Side-chain replacements in a nanobody against 2-C-methyl-D-erythritol 4-phosphate cytidylyltransferase

Target, the enzyme from Actinomycetota: MAGVIVGERRHPSTGRTRDGAAACHGPVRSSFVAAALGPTWAVVVAAGQGSRFGGAKQYAPLAGRRVLDWSIDAARTAAAGVVLVVPARRVGTAEPAADVVVAGGATRSASVRAGLACVPDDAGVVVVHDAARPLASAGLFGRVVDAVRAGADAAVPGVPVVDTIRRRDGRPVERDQLVAVQTPQAFRAAALRGAHVGQPEATDDATLVEAAGGRVVVVPGDPCNRKITDPADLLLAERLLSEGR

Starting nanobody (VHH): QVQLQESGGGLVQPGGSLRLSCAASGLTSKDYAMGWFRQAPGKEREFVAMIYNGFPYTDYADSVKGRFTISRDNGKNTVYLQMDSLKPEDTAVYYCAAANQYRYEKGSEELIDSWGQGTQVTVSS

A model of the two together, with the target as the first chain:
């Protein structure tokens, strides 16, 4: 097993201070220096169905391994445990690199909920990652986890938007204020669980956390961290891996 | 060619404050993270803080969290390190550093593209 456990927890001392009023000096608010969060768990979402590949893209070969194998390995660098969410027909298939395998739901949000239900109650940080992003680096996983442990409710990687963006009415949108988001996304476990109460739907979990009042931080992403959506994406990913990306 | 010029070092009593500045020239893109490393006598150079262009995200070494604040001057290529509650253990040469912000990994000295010459900070008891 290539899983290096990221078990080194740095606790702020519980001698954490208190702050009385906002804007007032002197007294230090203690909410930011509360006790350290529990361990990190990853939910790797691989529940997508058929595509141009003649099957689910997360199972396609990539440089001698399945696409999802790359994603699990990267998640393991930052997580003490990994929940793999698969199509229902694949639940019985052995997946030794994952700690838990669970069937996904009809939607992405339902699949995340299925995975989240298998994350231990003592987990402090949950990372949600799309199995179809095999090039996400260990460094990127670490970055999103670090941002949550520093106080964010959610951390989302972003990269620059390169195309000109216009509204449907033709008015331009200033793209310098925009990012295209990726996974892995990290969450304070309680915030993610709370955001899924009532079984809401969204394209990513950060949107749900923000809607529930959580603080979302955008961190630098990786332009090479592409989502595999068609065969051309696999060819590019193969080339990037052969060049040591 | 990117050049980094530090200033603001000096001698301060324990509990005191200093503000370091780093001015960058020769930057050809907006994709640079900038920040600080430090090297105490007889020790290896270690990460202190990093700020990223266009992102609200900042990184700090655990040893300085809550005491040091990194910031950037809007419209200028200048990064600051406000150092409060200084301790004798903070005594070191402080180096400004720049890296490609999309490839940089926290704490990675080998991913730094450019270094400043260093400025001495001494906290004497």
């Amino acid at each position: 097993m290539a899983g290096v456990i990221v078990g080194e927890r740095r606790h702020p001392s519980t001698g954490r201070t208190r702050d009385g009023a906002a804007a007032c000096h002197g007294p230090v608010r203690s909410s930011f220096v509360a006790a350290a969060l529990g361990p990190t768990w990853a939910v790797v979402v691989a529940a997508g169905q058929g595509s141009r590949f003649g099957g689910a893209k997360q199972y396609a070969p990539l440089a001698g391994r399945r696409v999802l194998d790359w994603s699990i390995d990267a998640a393991r660098t930052a997580a003490a445990g990994v929940v793999l969410v698969v199509p229902a027909r694949r639940v019985g298939t052995a997946e030794p690199a994952a700690d838990v395998v669970v069937a996904g739901g009809a939607t992405r949000s339902a699949s995340v909920r299925a995975g989240l239900a298998c994350v231990p109650d003592d987990a402090g940080v949950v990372v949600v990652h799309d199995a179809a992003r095999p090039l996400a680096s260990a460094g990127l996983f670490g970055r999103v986890v670090d941002a949550v442990r520093a106080g964010a409710d959610a951390a989302v990687p972003g990269v620059p938007v390169v195309d000109t963006i216009r509204r449907r009415d033709g008015r331009p949108v200033e793209r310098d204020q925009l990012v295209a988001v990726q996974t892995p996304q990290a969450f304070r476990a309680a915030a993610l669980r709370g955001a899924h109460v009532g079984q809401p739907e969204a394209t990513d979990d950060a949107t749900l956390v923000e809607a529930a009042g959580g603080r979302v931080v955008v961190v630098p992403g990786d332009p090479c961290n592409r989502k595999i959506t068609d065969p051309a994406d696999l060819l590019l990913a193969e080339r990037l891996l052969s060049e040591g990306r | 060619q990117v050049q980094l010029q530090e200033s603001g070092g000096g001698l301060v009593q324990p509990g005191g404050s200093l503000r370091l500045s780093c001015a960058a020239s020769g930057l050809t893109s907006k994709d640079y993270a900038m920040g600080w490393f430090r090297q105490a006598p007889g020790k290896e150079r270690e990460f202190v803080a990093m700020i990223y262009n266009g992102f609200p995200y900042t990184d700090y070494a655990d040893s300085v969290k809550g005491r040091f604040t990194i910031s950037r001057d809007n419209g200028k290529n200048t990064v600051y390190l406000q150092m409060d509650s200084l301790k004798p253990e903070d005594t070191a040469v402080y180096y400004c550093a720049a890296a490609n912000q999309y490839r940089y990994e926290k704490g990675s000295e080998e991913l730094i593209d450019s270094w400043g010459q260093g400025t001495q900070v001494t906290v004497s008891s």

The site on the target joins a helical face (G139, L140, R143, D146, A147) to largely nonpolar strands (G158, V159, V217 to P220), bordered by loop residues S137, P160 and G221 to P223. Numbering is sequential along each chain, with no antibody scheme, and residues belong to the binder unless assigned to the target. All structures and binding effects here come from computation, not from measurement.

At the start, Y52, F55 and Y57 of CDR2 gather around target P220, as does Y102 of CDR3. Further along CDR3, Y104 makes a backbone hydrogen bond to target R143, K106 forms a salt bridge with target D146, and R103 lies near the like charge of target R245.

Round 1. E105W, in CDR3, is predicted to be deleterious relative to the starting design. The glutamate only grazes target S137, G139 and R143. With tryptophan, the nanobody cannot be placed reliably on the target, so there are no new contacts to explain the result. The starting design remains the running best.

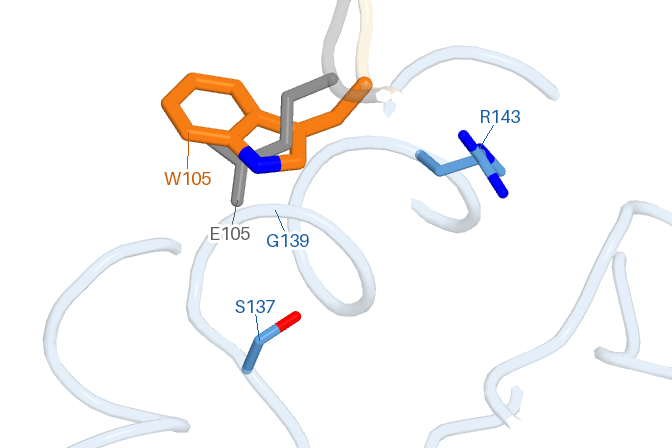
E105W beside target S137, G139 and R143, with the old side chain in gray, the new one in orange and target residues in blue. Here and below, any dashes link polar atoms that lie close in one sampled model; the description keeps to bonds found in a majority of the models.

Round 2. Y57W in CDR2 comes with E105R in CDR3, and predicted affinity falls. Y57 spans helix and strand, resting on target R143, A147, V219 and P220, whereas the variant has no dependable pose. A larger ring may fit that space poorly, and arginine at 105 may be repelled by target R143, but the effects cannot be separated. Neither is kept.

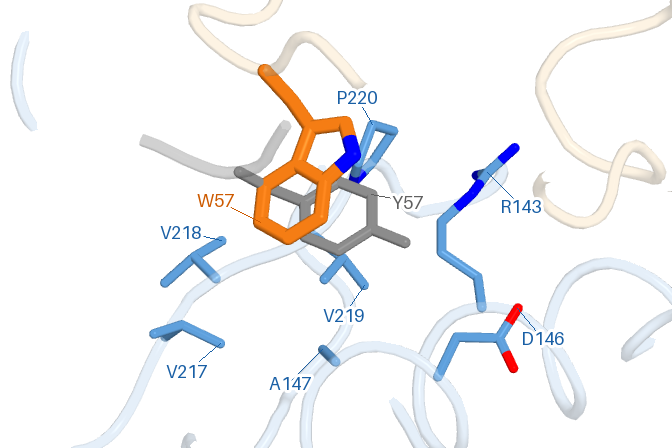
Y57W with target R143, D146, A147 and V217 to P220.

Round 3. Together, D59E in CDR2 and S108R in CDR3 are predicted to stabilize the complex. D59 has no lasting contact with the target, while E59 forms a salt bridge with target R143. The charge is unchanged, so the extra methylene probably supplies the reach. Position 108 stays off the interface before and after, which makes the bridge the likelier explanation, though it is not isolated. Both replacements enter the running best.

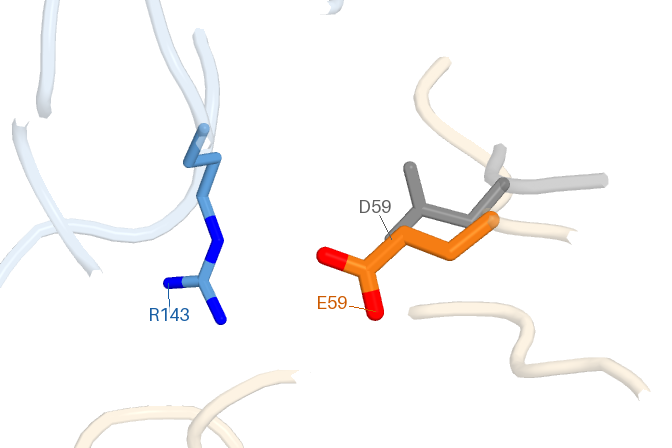
D59E and target R143.

Round 4. With E59D in CDR2 and Q101K in CDR3, predicted affinity falls sharply. In the running best, E59 pairs with target R143, and Q101 lightly brushes target R143 and P220. The variant's placement is uncertain. Shortening the acid plausibly breaks the bridge just as lysine brings another positive charge toward the arginine. The pair is dropped.

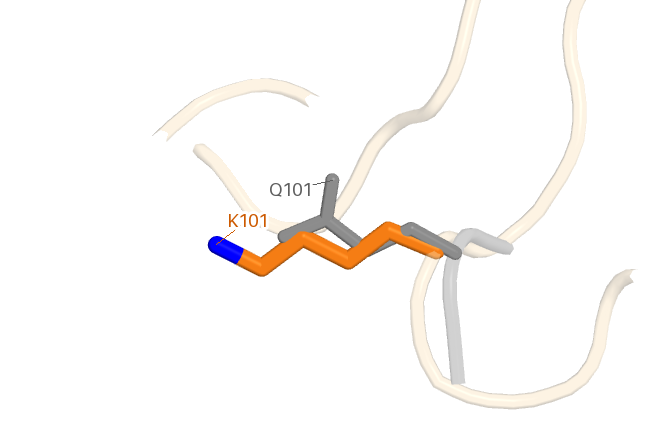
Q101K, with the variant laid onto the earlier design's pose and no target residue close enough to draw.

Round 5. P56D, in CDR2, is predicted to be beneficial. Proline and aspartate both sit at the fringe of target V217 and V218, so the local contacts do not explain the gain. Elsewhere, Y102 picks up contact with target V159. Removing proline's backbone constraint may let the loop settle better between F55 and Y57. The replacement is made alone, so it earns the credit, and it is carried forward.

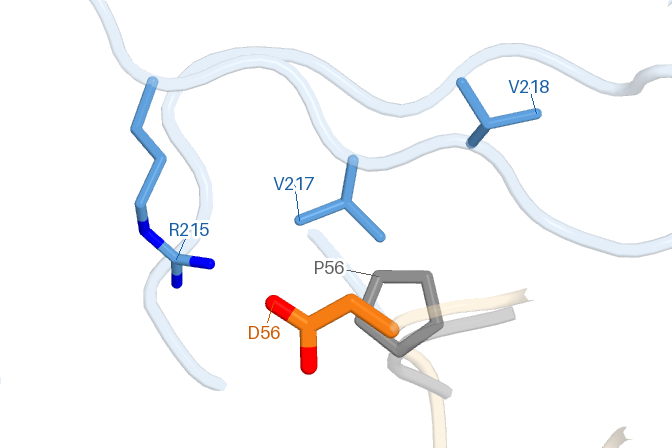
P56D with target R215, V217 and V218.

Round 6. The CDR2 pair Y52F and E59D is predicted to destabilize the complex. In the running best, Y52 lies against target R143 and P220 and hydrogen bonds to that arginine. Phenylalanine preserves the packing but has no hydroxyl for the bond. D59 loses the salt bridge and sits near the like charge of target D146, while Y102 leaves target V159. Weaker polar engagement of target R143 is a plausible cause, and the running best stands.

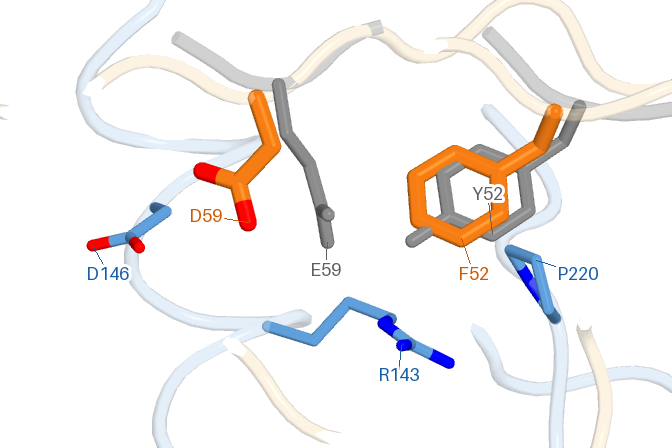
Y52F and E59D with target R143, D146 and P220.

Round 7. T58A in CDR2 plus E105W in CDR3 is predicted to be roughly neutral. Neither threonine nor alanine at 58 holds a target contact. At 105, a hydrogen bond to target S137 gives way to an indole lying across target G139, L140, R143 and D222, and Y102 loses touch with target V159. The new packing may be offset by these losses or by an effect of alanine on CDR2. Neither replacement is retained.

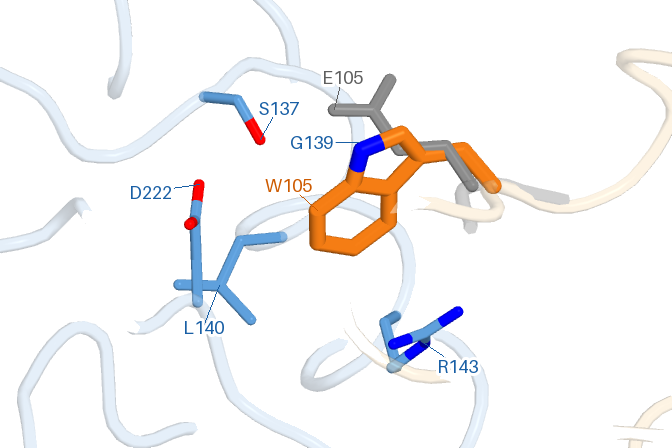
E105W among target S137, G139, L140, R143 and D222.

Round 8. Y52I in CDR2 and Y102S in CDR3 are jointly predicted to be strongly deleterious. Y52 engages target R143 and P220, and Y102 covers target V159, P160, P220 and P223. Without these tyrosines, no convincing binding arrangement emerges. Flat aromatic faces stack well on proline rings, which neither branched isoleucine nor small serine can imitate, so both losses may contribute. The tyrosines stay.

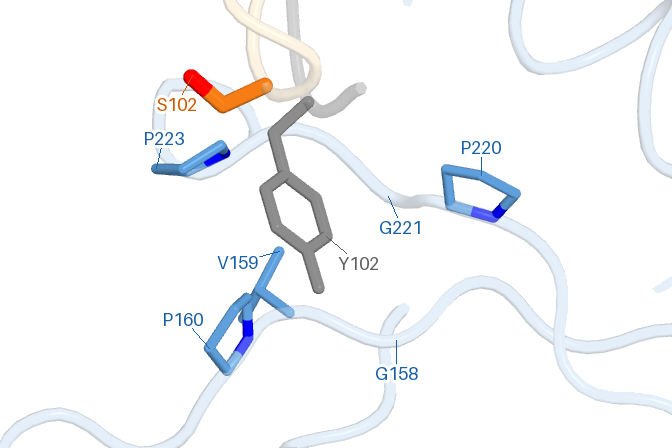
Y102S with target G158 to P160, P220, G221 and P223.

Round 9. Y102V is made alone in CDR3, and predicted affinity falls steeply. Valine reaches target D222 and P223 but gives up target V159, P160 and P220. The nanobody shifts: F55 gains target G158, Y57 slips off target P220, and Y52 and E59 lose their polar links to target R143. The large ring at 102 therefore seems to help position CDR2 as well as filling its own patch. The running best is unchanged.

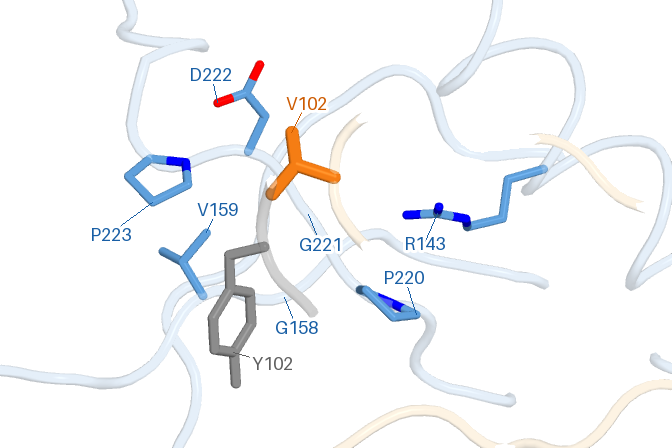
Y102V with target R143, G158, V159 and P220 to P223.

Round 10. F55M and Y57E, both in CDR2, are predicted to destabilize the complex greatly. F55 lies along target V218 to P220, and Y57 covers target R143, A147, V217, V219 and P220. The variant yields no trustworthy pose. Methionine is hydrophobic but lacks a rigid face, and glutamate is probably costly to bury among valines, even with an arginine nearby. Both are discarded.

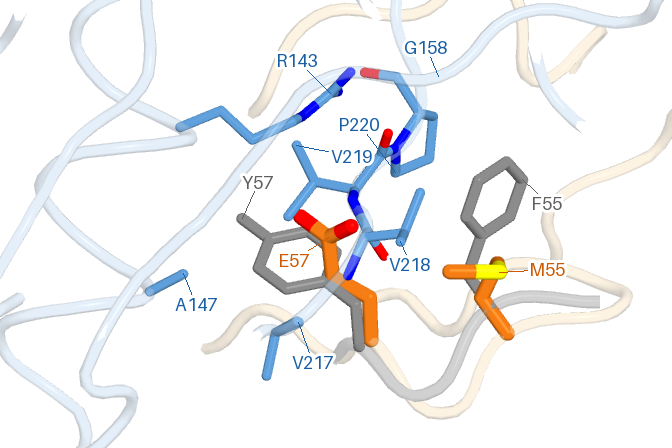
Y57E and F55M, with the variant laid onto the earlier design's pose, beside target R143, A147, G158 and V217 to P220.

Round 11. With E105W and L111D, both in CDR3, predicted affinity rises. Tryptophan again trades the hydrogen bond to target S137 for packing on target G139, L140, R143 and D222, and Y102 again loses target V159. A helical glycine leaves room for a broad ring, which may be why the indole fits. Position 111 has no persistent target contact in either form.

The same tryptophan contacts accompany a neutral prediction in round 7, so they do not explain the difference, which could reflect help from L111D or a cost of T58A. Given round 1 as well, any benefit of W105 appears to depend on the surrounding sequence. Both replacements join the running best.

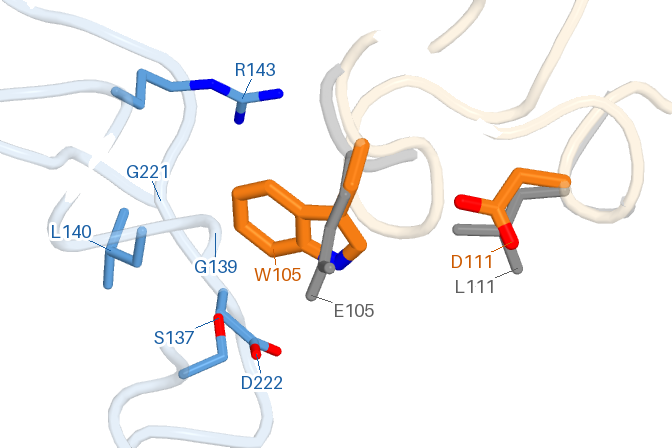
E105W and L111D with target S137, G139, L140, R143, G221 and D222.

Round 12. Y57W in CDR2 with Y102F in CDR3 is predicted to be highly deleterious. W57 keeps most of the tyrosine's neighbours, exchanging target V217 for target D146. F102 meets target P160, P220 and P223 just as Y102 does. Such modest contact changes do not account for so large an effect, although ring shape or the missing hydroxyls may matter. Neither is adopted.

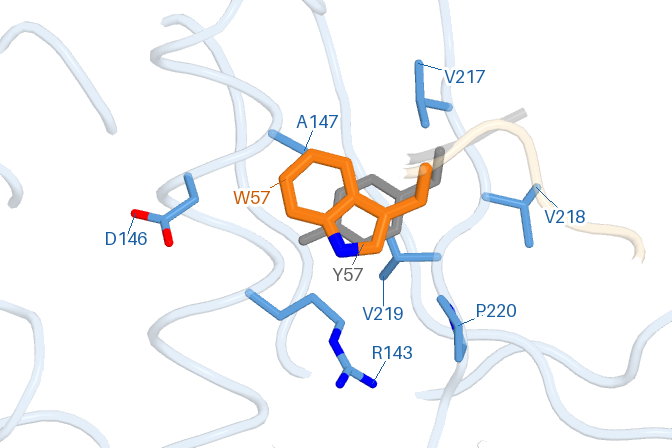
Y57W alongside target R143, D146, A147 and V217 to P220.

Round 13. Y52N and Y57F in CDR2 bring a large fall in predicted affinity. N52 still touches target P220 but makes no hydrogen bond to target R143, presumably because it is too short. F57 loses target V217 and retains the other contacts. The cost could lie at either position, and the running best keeps both tyrosines.

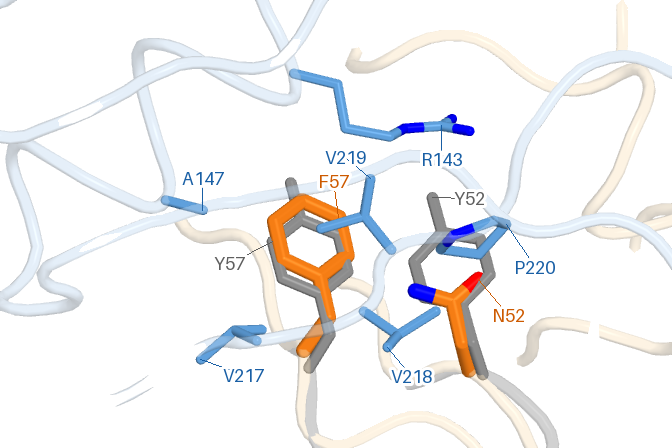
Y57F and Y52N with target R143, A147 and V217 to P220.

Round 14. Combining Y57G in CDR2 with Y102F in CDR3 is predicted to destabilize the complex severely. Glycine gives up all the steady packing at 57, while F102 keeps its proline partners. F55 gains target V179, and D56 settles against target V217 and forms a backbone-to-backbone hydrogen bond with target V218. These additions apparently cannot compensate. The missing ring is the most visible loss, though Y102F may share the cost. The pair is set aside.

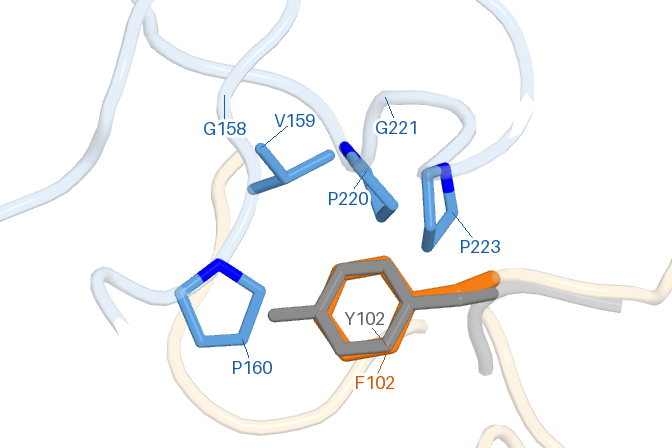
Y102F with target G158 to P160, P220, G221 and P223.

Round 15. E59D in CDR2 accompanies W105R in CDR3, and predicted affinity falls by a wide margin. D59 no longer reaches target R143. R105 abandons the tryptophan's patch on target G139, L140, R143 and D222 and lies near target R245, where repulsion is likely. Y57 also loses target P220. Either replacement could be responsible, and neither is kept.

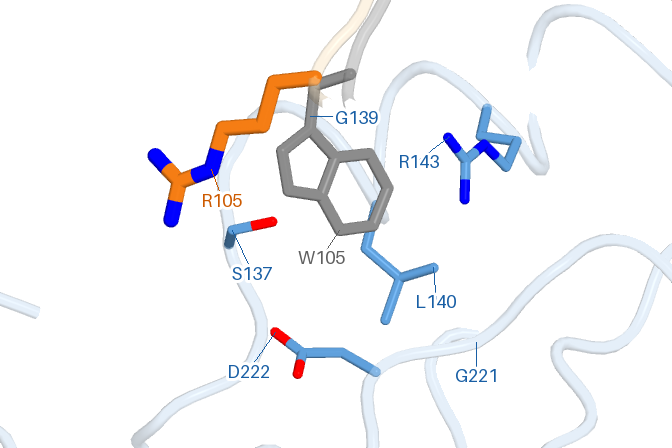
W105R with target S137, G139, L140, R143, G221 and D222.

The overall best is the design from round 11, carrying P56D, D59E, E105W, S108R and L111D. It is predicted to bind far better than the starting nanobody, and its interface is modelled with confidence.

Final sequence: QVQLQESGGGLVQPGGSLRLSCAASGLTSKDYAMGWFRQAPGKEREFVAMIYNGFDYTEYADSVKGRFTISRDNGKNTVYLQMDSLKPEDTAVYYCAAANQYRYWKGREEDIDSWGQGTQVTVSS

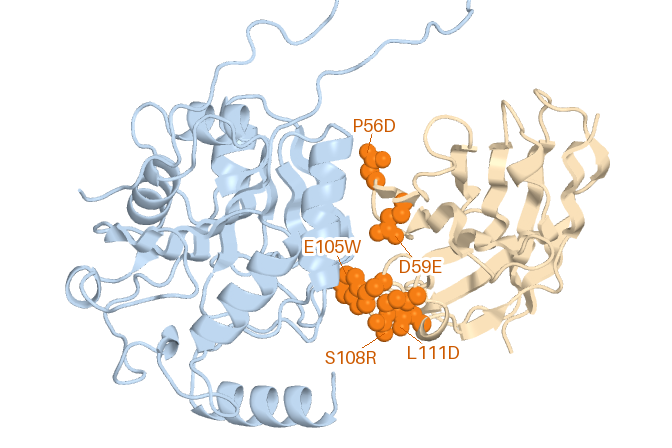
The whole final complex, with the target in pale blue, the binder in pale orange and side chains that differ from the start as orange spheres.

Against this target, the predictions favor an aromatic cluster around target P220. Y52 touches that proline, F55 follows the strand, Y57 spans strand and helix, and Y102 extends to target P160 and P223. The evidence is most direct at 102, where valine alone is very costly. The other rings are replaced only in pairs, but every such pair lowers predicted affinity, even when aromatic character is preserved.

Around target R143, the predictions favor polar partners with enough reach: the hydroxyl of Y52 and the carboxylate of E59, alongside the backbone hydrogen bond from Y104. They prefer aspartate to proline at 56. Tryptophan at 105 adds packing beside target G139 and L140, but accompanies a predicted gain only with L111D, and neither D111 nor R108 has a demonstrated role of its own. The changes to avoid are shrinking or reshaping the aromatic cluster, shortening E59, and adding positive charge at 101 or 105 near the target's arginines, bearing in mind that most of these warnings come from paired replacements.